# Side-chain edits to a minibinder against acetyltransferase YpeA

An isoleucine on a surface helix of acetyltransferase YpeA stands out as a hydrophobic spot in a largely polar, charged site. This site is the target of a helical minibinder of 67 residues. All structures here are computer models, and every effect on binding is predicted from them rather than measured.

Target sequence: MKTMPTIRQYADATDRIQVVELWRNVFGYETAHNEPNLAISKKIAINDGLFFVAVENEAIAGTIMAGYDGHRGWLYSVAVDPGKRLHGLGSALVHHAEKALAELGCMKVNLQLLDTNEATAAFYKSIGYAVEPRVSMGKLL

Starting binder: SEEEDEKLFKKIEKKSYKILRKYKKFVKTNPGKRRKFYKKMNALMSKAANPKMFNRLADIVLAELKQ

In silico complex, binder last:
Amino acid sequence: MKTMPTIRQYADATDRIQVVELWRNVFGYETAHNEPNLAISKKIAINDGLFFVAVENEAIAGTIMAGYDGHRGWLYSVAVDPGKRLHGLGSALVHHAEKALAELGCMKVNLQLLDTNEATAAFYKSIGYAVEPRVSMGKLL
Amino acid sequence: SEEEDEKLFKKIEKKSYKILRKYKKFVKTNPGKRRKFYKKMNALMSKAANPKMFNRLADIVLAELKQ
Repeated sequence: MKTMPTIRQYADATDRIQVVELWRNVFGYETAHNEPNLAISKKIAINDGLFFVAVENEAIAGTIMAGYDGHRGWLYSVAVDPGKRLHGLGSALVHHAEKALAELGCMKVNLQLLDTNEATAAFYKSIGYAVEPRVSMGKLL
Repeated sequence: SEEEDEKLFKKIEKKSYKILRKYKKFVKTNPGKRRKFYKKMNALMSKAANPKMFNRLADIVLAELKQ
């Protein structure tokens, strides 16, 4: 019988290769691109306890990273194994991160989406997120 | 040096194939052996000298798992 996936903090002793594999499958990387490994290394160096994985039968089925800057919580690196999206795993990962942020005193959580990603926007609306009248501005350093 | 990095890469690469030969057939179907595979492989690959070496090794390992 299939059980519900367990959501826990990322463990670098066992999880890195599987997370790299998942992110390559979900985000489309096909070659030796060090951005996934660099992102993982930078996150664990921050050491904020806000990197979670969903595990089913010793296989990583999803990830979420969160960040708290003392003002806002942020969600990023949300990935779900394509074969497991029908199990509500995305909402479970987001809920887990929201609870962790709330325990740190976070009162509001933000995220960014490509403006063309209607399916992901609909998902977040279904769990209480709203599009805000803001302009997103960025600068490479 | 580049020579030292290449010697280390070849050493890690050789050991990664030994782990793959033992576990590759079971990774998709056996949770216990899947756990052992990822634990052993992550421990080995953590010896990579830098992110570029890690990515070279990851490419090899993940390509083998897809076969």

That isoleucine is target Ile17, and the binder approaches it with helices 2 and 3. Helix 2 also reaches target Thr14, Asn57 and Glu58, while helix 3 meets target Arg16, Glu21, Arg24 and Asn37. Each design is made from, and compared with, the parent sequence, meaning the best one up to that point.

## Methionine 45 to phenylalanine

Binder Met45, in helix 2, rests against target Ile17. With phenylalanine in its place, the binder is predicted to bind the target more tightly. Phe45 meets the same isoleucine, and its broad, rigid ring probably covers that branched side chain better than flexible methionine does. The edit joins the parent sequence.

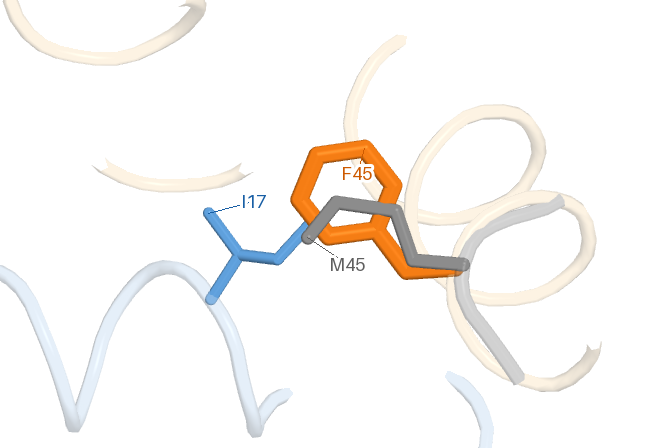
Methionine 45 to phenylalanine beside target Ile17, with the old side chain in gray, the new one in orange and the target in blue. Only one of the repeated predictions is pictured each time, with dashes for its possible hydrogen bonds; the description keeps to bonds found in a majority of the models.

## Arginine 35 to glutamate

Binder Arg35, in helix 2, lies against target Glu58. The edit under evaluation is a charge reversal to glutamate, and the result is a far looser predicted binder than the parent sequence. Glu35 still touches Glu58, so two negative charges now sit close together and likely repel. Arg35 stays.

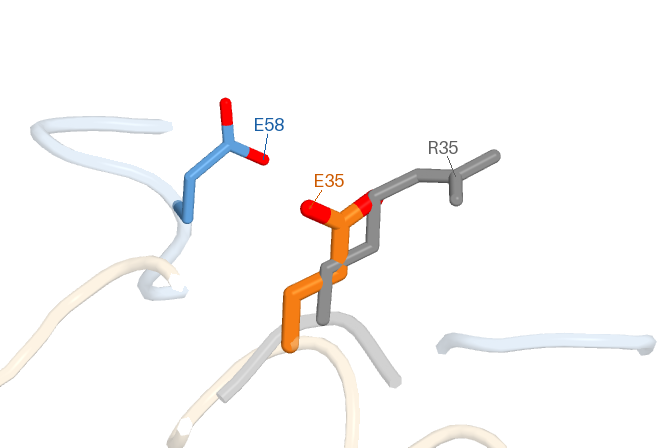
Arginine 35 to glutamate, shown with target Glu58.

## Lysine 39 to threonine

Binder Lys39, in helix 2, contacts Thr14 in a target loop. Against the target, the threonine variant is predicted to perform on par with the parent sequence. The shorter Thr39 only grazes target Ala13 and Thr14, which suggests that the lysine's contact contributes little. The edit is not carried forward.

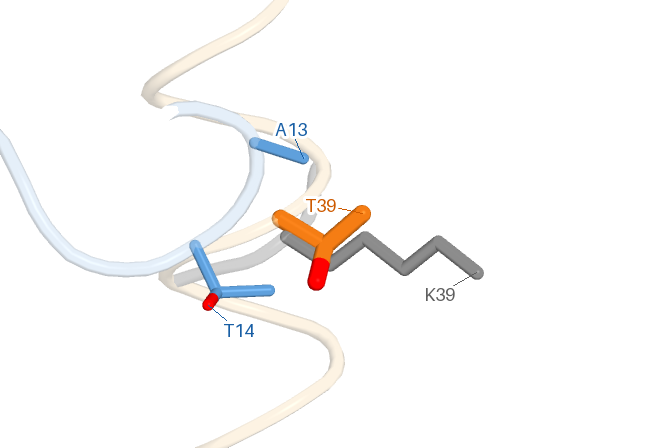
Lysine 39 to threonine, near target Ala13 and Thr14.

## Arginine 56 to leucine

Binder Arg56, in helix 3, makes no lasting contact with the target. With leucine here, the modelled binder appears to bind less tightly. Leu56 is equally unengaged, and binder Phe54 gains a contact with target Ile17, so the contacts do not explain the loss. Arg56 is retained.

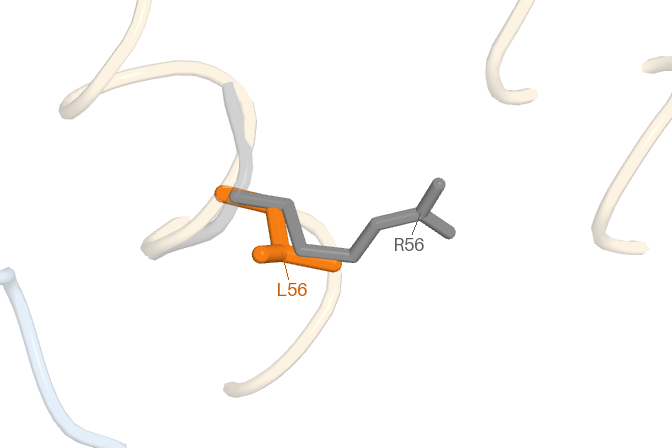
Arginine 56 to leucine, with no target residue near enough to draw.

## Asparagine 55 to tryptophan

Binder Asn55, in helix 3, hydrogen-bonds to target Arg24. Tryptophan is evaluated in its place, and the resulting binder is computed to be much looser than the parent sequence. Trp55 touches target Val20, His33, Asn34 and Pro36 and hydrogen-bonds to the His33 backbone, but the bond to Arg24 is gone. The wider contact apparently cannot repay the lost polar pairing or the cost of fitting a bulky ring. Asn55 stays.

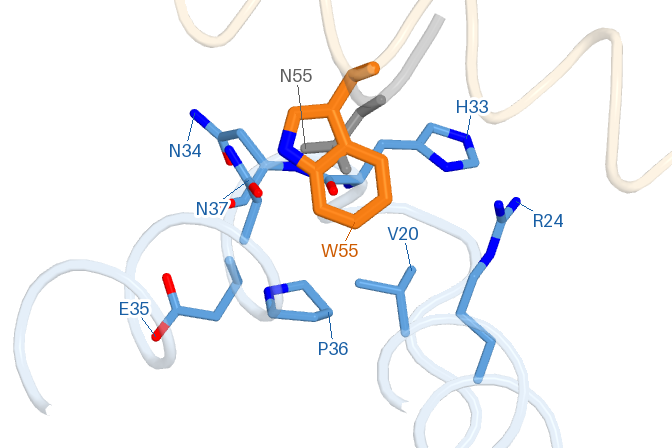
Asparagine 55 to tryptophan, among target Val20, Arg24 and His33 through Asn37.

## Phenylalanine 45 to glutamine

Binder Phe45 covers target Ile17. Against the target, the glutamine variant performs far worse than the parent sequence in the prediction. The model cannot place this binder reliably, so there are no new contacts to read. A polar amide is probably a poor partner for isoleucine, consistent with phenylalanine leading and methionine lying between the two. Phe45 remains.

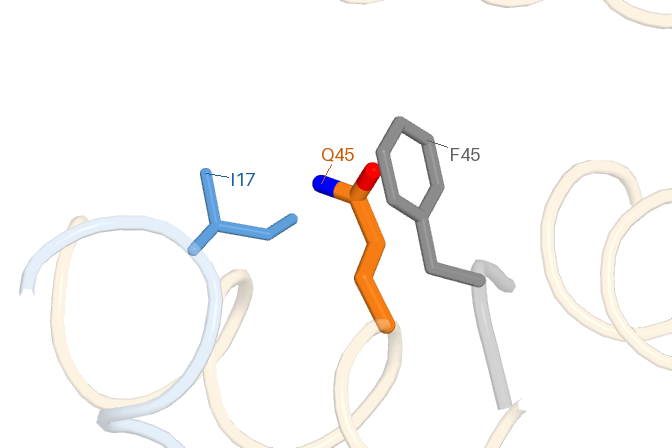
Phenylalanine 45 to glutamine beside target Ile17, with the variant laid onto the earlier design's pose.

## Proline 31 to glutamate, asparagine 42 to threonine, proline 51 to leucine and arginine 56 to leucine

In binder helix 2, Pro31 touches target Asn57 and Glu58, while Asn42 nestles against target Ala13, Thr14 and Ile17 and hydrogen-bonds to the backbone of Thr14, Arg16 and Ile17. In helix 3, Pro51 brushes target Asn37 and Arg56 has no regular partner. With all four edits, the binder is expected to bind far less tightly.

The pose shifts. Binder Glu31 disengages, Thr42 touches only target Arg16, and Leu51 meets target Tyr29, Glu35 and Pro36. Binder Arg34 trades target Asn57 and Ala59 for a salt bridge to Glu58, which binder Arg35 releases, and binder Tyr38 gains contact with target Thr14 and a hydrogen bond to Gln18. Losing the backbone bonds of Asn42 is a plausible cause, but no edit can be singled out. None is kept.

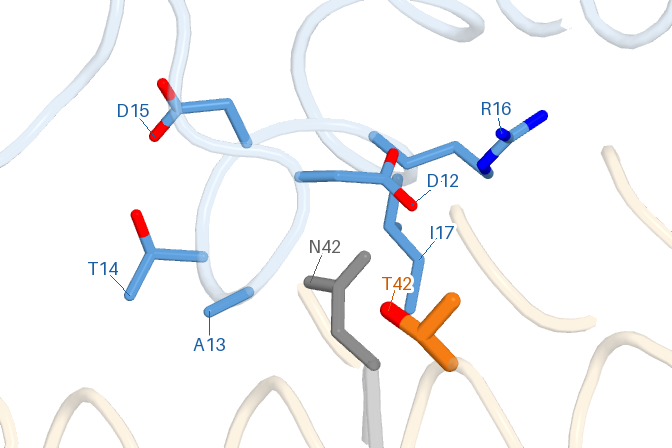
Asparagine 42 to threonine, alongside target Asp12 through Ile17.

## Arginine 34 to tyrosine, arginine 56 to phenylalanine, aspartate 59 to tyrosine and leucine 62 to lysine

Binder Arg34, in helix 2, hydrogen-bonds to the backbone of target Asn57 and lies along Glu58 and Ala59. In helix 3, Arg56 is unengaged, Asp59 forms a salt bridge with target Arg24, and Leu62 touches target Glu21. Evaluated together, these edits give a far looser predicted binder than the parent sequence. No dependable binding arrangement emerges. Removing the salt bridge may contribute, though its effect cannot be separated from the others, and all four edits are dropped.

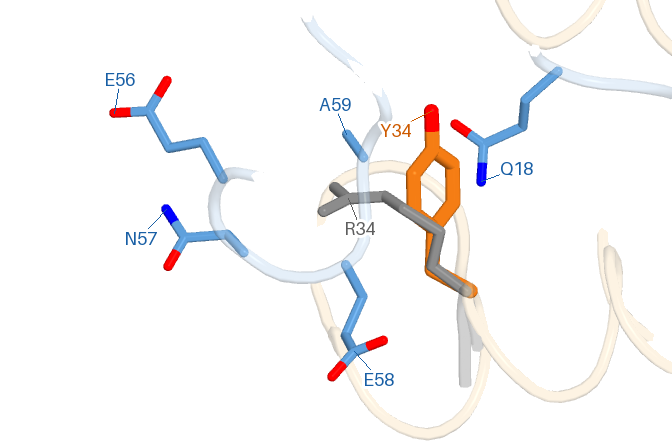
Arginine 34 to tyrosine, with the variant overlaid on the earlier design's pose near target Gln18 and Glu56 through Ala59.

## Arginine 34 to lysine, tyrosine 38 to threonine, phenylalanine 45 to methionine and proline 51 to threonine

Binder Arg34 meets target Asn57 through Ala59, Tyr38 touches target Ile17 and Gln18, Phe45 also covers Ile17, and Pro51 skims target Asn37. Against the target, the combined variant is computed to perform far worse than the parent sequence. Its position on the target is uncertain. Stripping two aromatic rings from around Ile17 may be responsible, but only the methionine at 45 has been compared separately, and it is the less favored residue there. The parent sequence is unchanged.

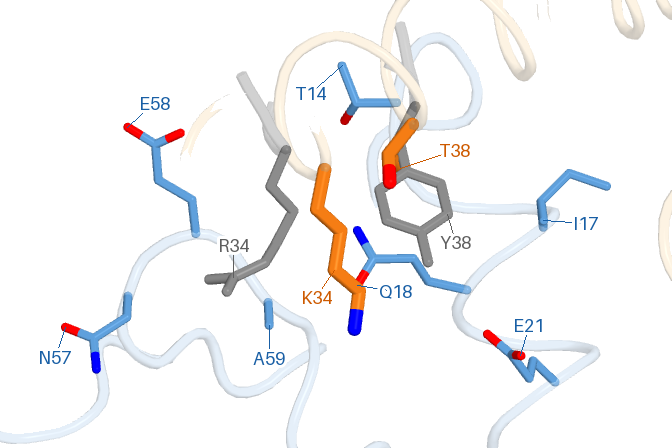
Tyrosine 38 to threonine and arginine 34 to lysine, with target Thr14, Ile17, Gln18, Glu21 and Asn57 through Ala59.

## Phenylalanine 54 to glutamate

Binder Phe54, in helix 3, sits against target Arg16 and Asn37. With glutamate here, the binder is predicted to hold the target much less tightly. Glu54 keeps Asn37 but loses Arg16 despite their opposite charges, while binder Asn55 gains contact with target Glu35 and a hydrogen bond to Asn37. The position seems to need a broad ring that can lie along the arginine's side chain. The edit is discarded.

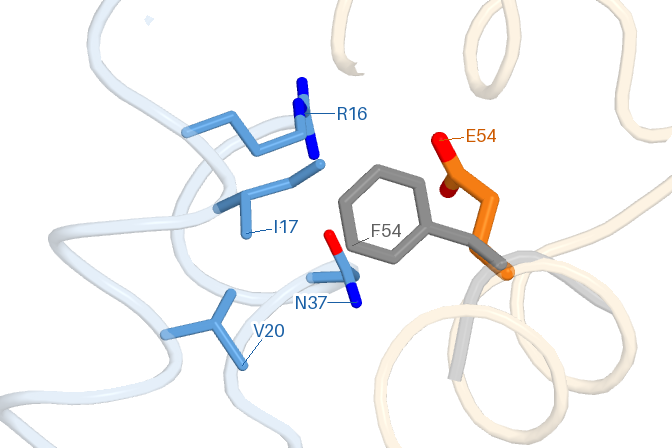
Phenylalanine 54 to glutamate, with target Arg16, Ile17, Val20 and Asn37.

## Arginine 34 to isoleucine

Binder Arg34 bonds to the backbone of target Asn57 and touches Glu58 and Ala59. It is isoleucine that is evaluated here, and the result is predicted to be about as tight a binder as the parent sequence. Ile34 keeps only Glu58. Binder Pro31 loses target Asn57 and Tyr38 loses target Ile17, while Pro51 settles against target Glu35 and Asn37 and Phe54 reaches Ile17. These changes may offset each other, or the arginine's hydrogen bond may be worth little. Arg34 stays.

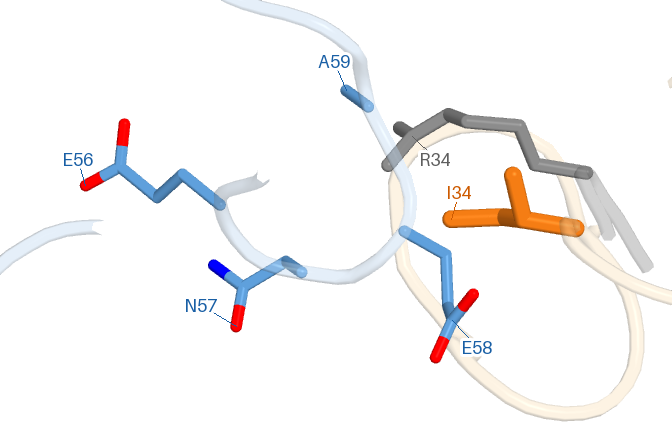
Arginine 34 to isoleucine, next to target Glu56 through Ala59.

## Alanine 58 to leucine

Binder Ala58, in helix 3, makes only glancing contact with target Arg24. Against the target, the leucine variant is predicted to perform better than the parent sequence. Leu58 reaches target Ile17, Val20 and Arg24, which line one face of a helix. It likely fills space that alanine leaves empty and buries more nonpolar surface. The edit is carried forward with Phe45.

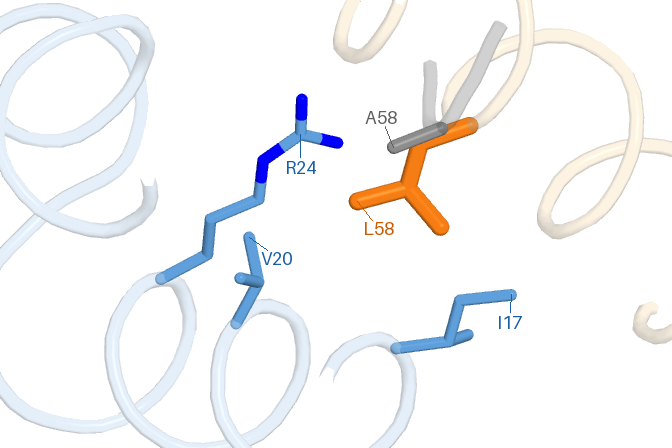
Alanine 58 to leucine, with target Ile17, Val20 and Arg24.

## Isoleucine 12 to leucine

Binder Ile12 belongs to helix 1 and has no persistent partner on the target. With leucine, the modelled binder appears to bind about as tightly. Leu12 also stays out of the interface, so this conservative swap probably changes little that the target meets. It is not adopted.

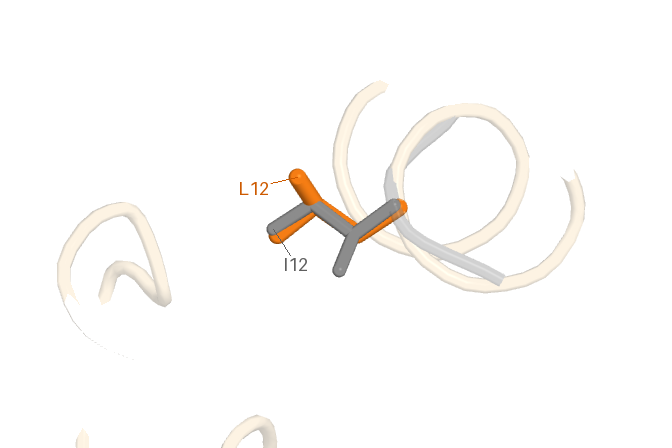
Isoleucine 12 to leucine, with no target residue within drawing range.

## Lysine 52 to arginine

Binder Lys52, in helix 3, does not consistently reach the target. Arginine is evaluated here, and the resulting binder is expected to be about as tight as the parent sequence. Arg52 preserves the charge and likewise finds no stable partner, which probably accounts for the tie. Lys52 remains.

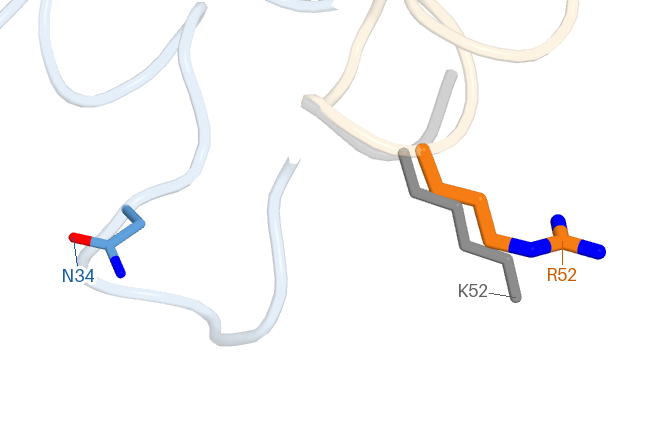
Lysine 52 to arginine, shown with target Asn34.

## Lysine 15 to glutamate, lysine 40 to glutamate, proline 51 to asparagine and phenylalanine 54 to tryptophan

Binder Lys15 in helix 1 and Lys40 in helix 2 lack sustained target contacts. Binder Pro51 lightly brushes target Asn34 and Asn37, and Phe54 rests on target Arg16 and Asn37. Against the target, this variant is computed to perform better than the parent sequence.

Binder Asn51 hydrogen-bonds to target Glu35 and Asn37, which proline's side chain cannot do, and Trp54 spreads across target Arg16, Ile17, Val20 and Asn37. Neither new glutamate engages the target, and binder Asn42 loses its bond to the Arg16 backbone. The new polar bonds and larger ring plausibly explain the gain, although no edit is isolated and the change in overall charge could also matter. All four enter the parent sequence.

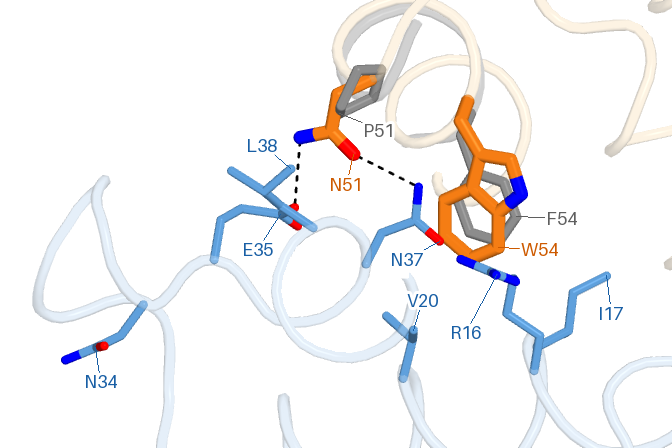
Phenylalanine 54 to tryptophan and proline 51 to asparagine, among target Arg16, Ile17, Val20, Asn34, Glu35, Asn37 and Leu38.

## Leucine 62 to asparagine

Binder Leu62, late in helix 3, leans on target Glu21. With asparagine, the binder is predicted to bind about as tightly. Asn62 only skims target Glu21 and Arg24, and binder Leu58 exchanges its contact with target Ile17 for one with Glu21. A hydrophobic side chain seems optional at 62. The parent sequence keeps leucine.

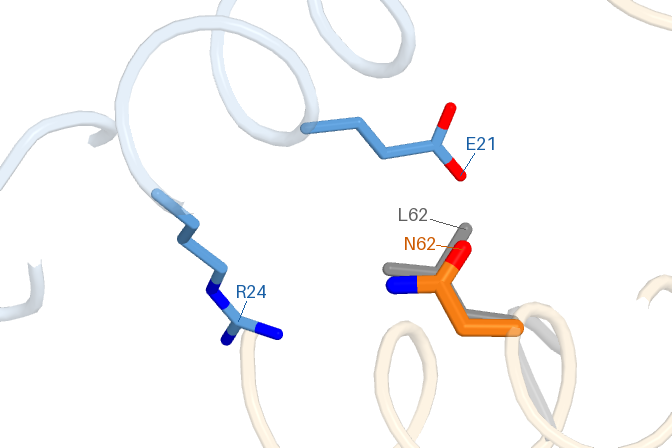
Leucine 62 to asparagine, near target Glu21 and Arg24.

## Leucine 62 to isoleucine

Binder Leu62, the neighbor of target Glu21, now becomes isoleucine. This edit yields a binder modelled to be about as tight as the parent sequence. Ile62 maintains the contact, binder Tyr38 gains a hydrogen bond to Glu21, and binder Leu58 loses target Ile17. Together with the asparagine design, this suggests a tolerant position. Leu62 again stays.

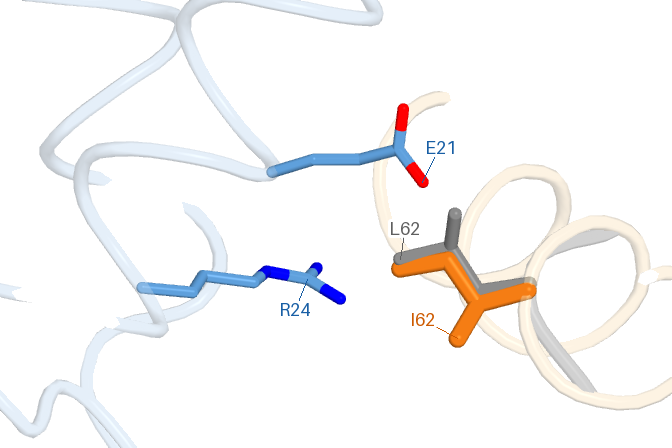
Leucine 62 to isoleucine, beside target Glu21 and Arg24.

## Proline 31 to arginine

Binder Pro31 touches Asn57 and Glu58 in a target loop. Against the target, the arginine variant is expected to perform on par with the parent sequence. Arg31 meets the same residues without forming a salt bridge to Glu58, which may be why the added charge brings no clear benefit. The edit is left out.

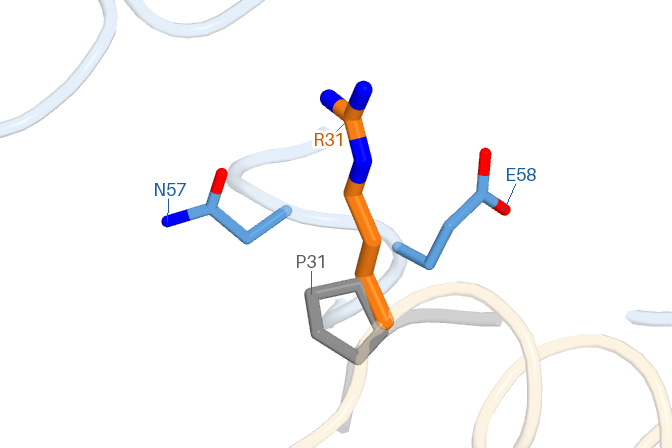
Proline 31 to arginine, with target Asn57 and Glu58.

## Asparagine 51 to leucine

Binder Asn51 hydrogen-bonds to target Glu35 and Asn37. With leucine, the binder is predicted to bind far less tightly. Leu51 finds no lasting contact, and binder Leu58 loses target Ile17. Because both single edits at 62 tolerate that second loss, the missing hydrogen bonds are the likelier cause: leucine is similar in size to asparagine but has no amide. This supports asparagine over leucine without showing how much it adds over proline. Asn51 stays.

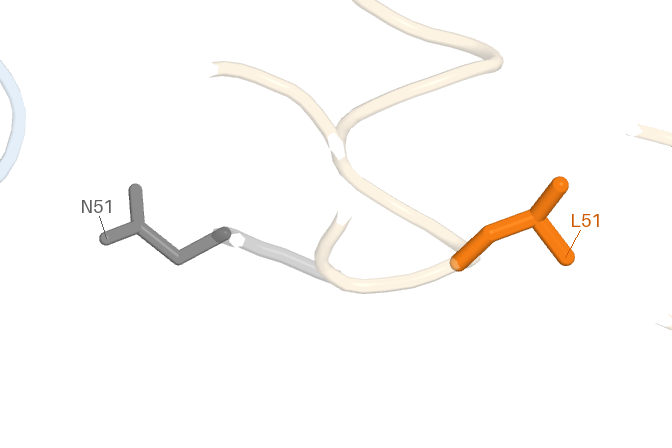
Asparagine 51 to leucine, with the old binder laid onto the new pose and no target residue close enough to draw.

## The combined edits

The best design carries methionine 45 to phenylalanine, alanine 58 to leucine, lysines 15 and 40 to glutamate, proline 51 to asparagine and phenylalanine 54 to tryptophan. It is predicted to bind far better than the starting binder, and its interface is modelled with confidence.

Final binder: SEEEDEKLFKKIEKESYKILRKYKKFVKTNPGKRRKFYKEMNALFSKAANNKMWNRLLDIVLAELKQ

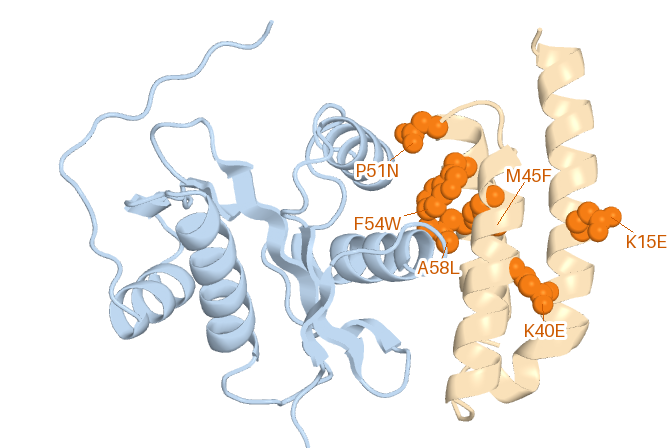
The whole final complex, with the target in pale blue, the binder in pale orange and side chains that differ from the start as orange spheres.

## What YpeA wants from a binder

The predictions favor generous hydrophobic cover over target Ile17 and Val20. Phenylalanine at binder position 45 and leucine at 58 each help as single edits. Position 54 appears to need an aromatic ring, with tryptophan supported as part of a group of edits, and binder Tyr38 and Met41 complete the cover around Ile17.

Around that center, the favored design has matched polar partners. Binder Asn51 bonds to target Glu35 and Asn37, and Asn55 to target Arg24 and Glu35. Binder Asn42 bonds to the target backbone at Thr14 and Ile17, and Asp59 pairs with target Arg24, although neither is tested alone. Binder positions 31, 34, 39 and 62 tolerate the single edits tried, as do 12 and 52 outside the interface.

The predictions argue against a negative charge at binder position 35 beside target Glu58, glutamine at 45, glutamate at 54, and nonpolar or bulky replacements for the asparagines at 51 and 55. They also prefer arginine to leucine at 56, for reasons the contacts do not reveal. Overall, they favor adding bulk over the target's hydrophobic patch while keeping small hydrogen-bonding side chains along its polar rim.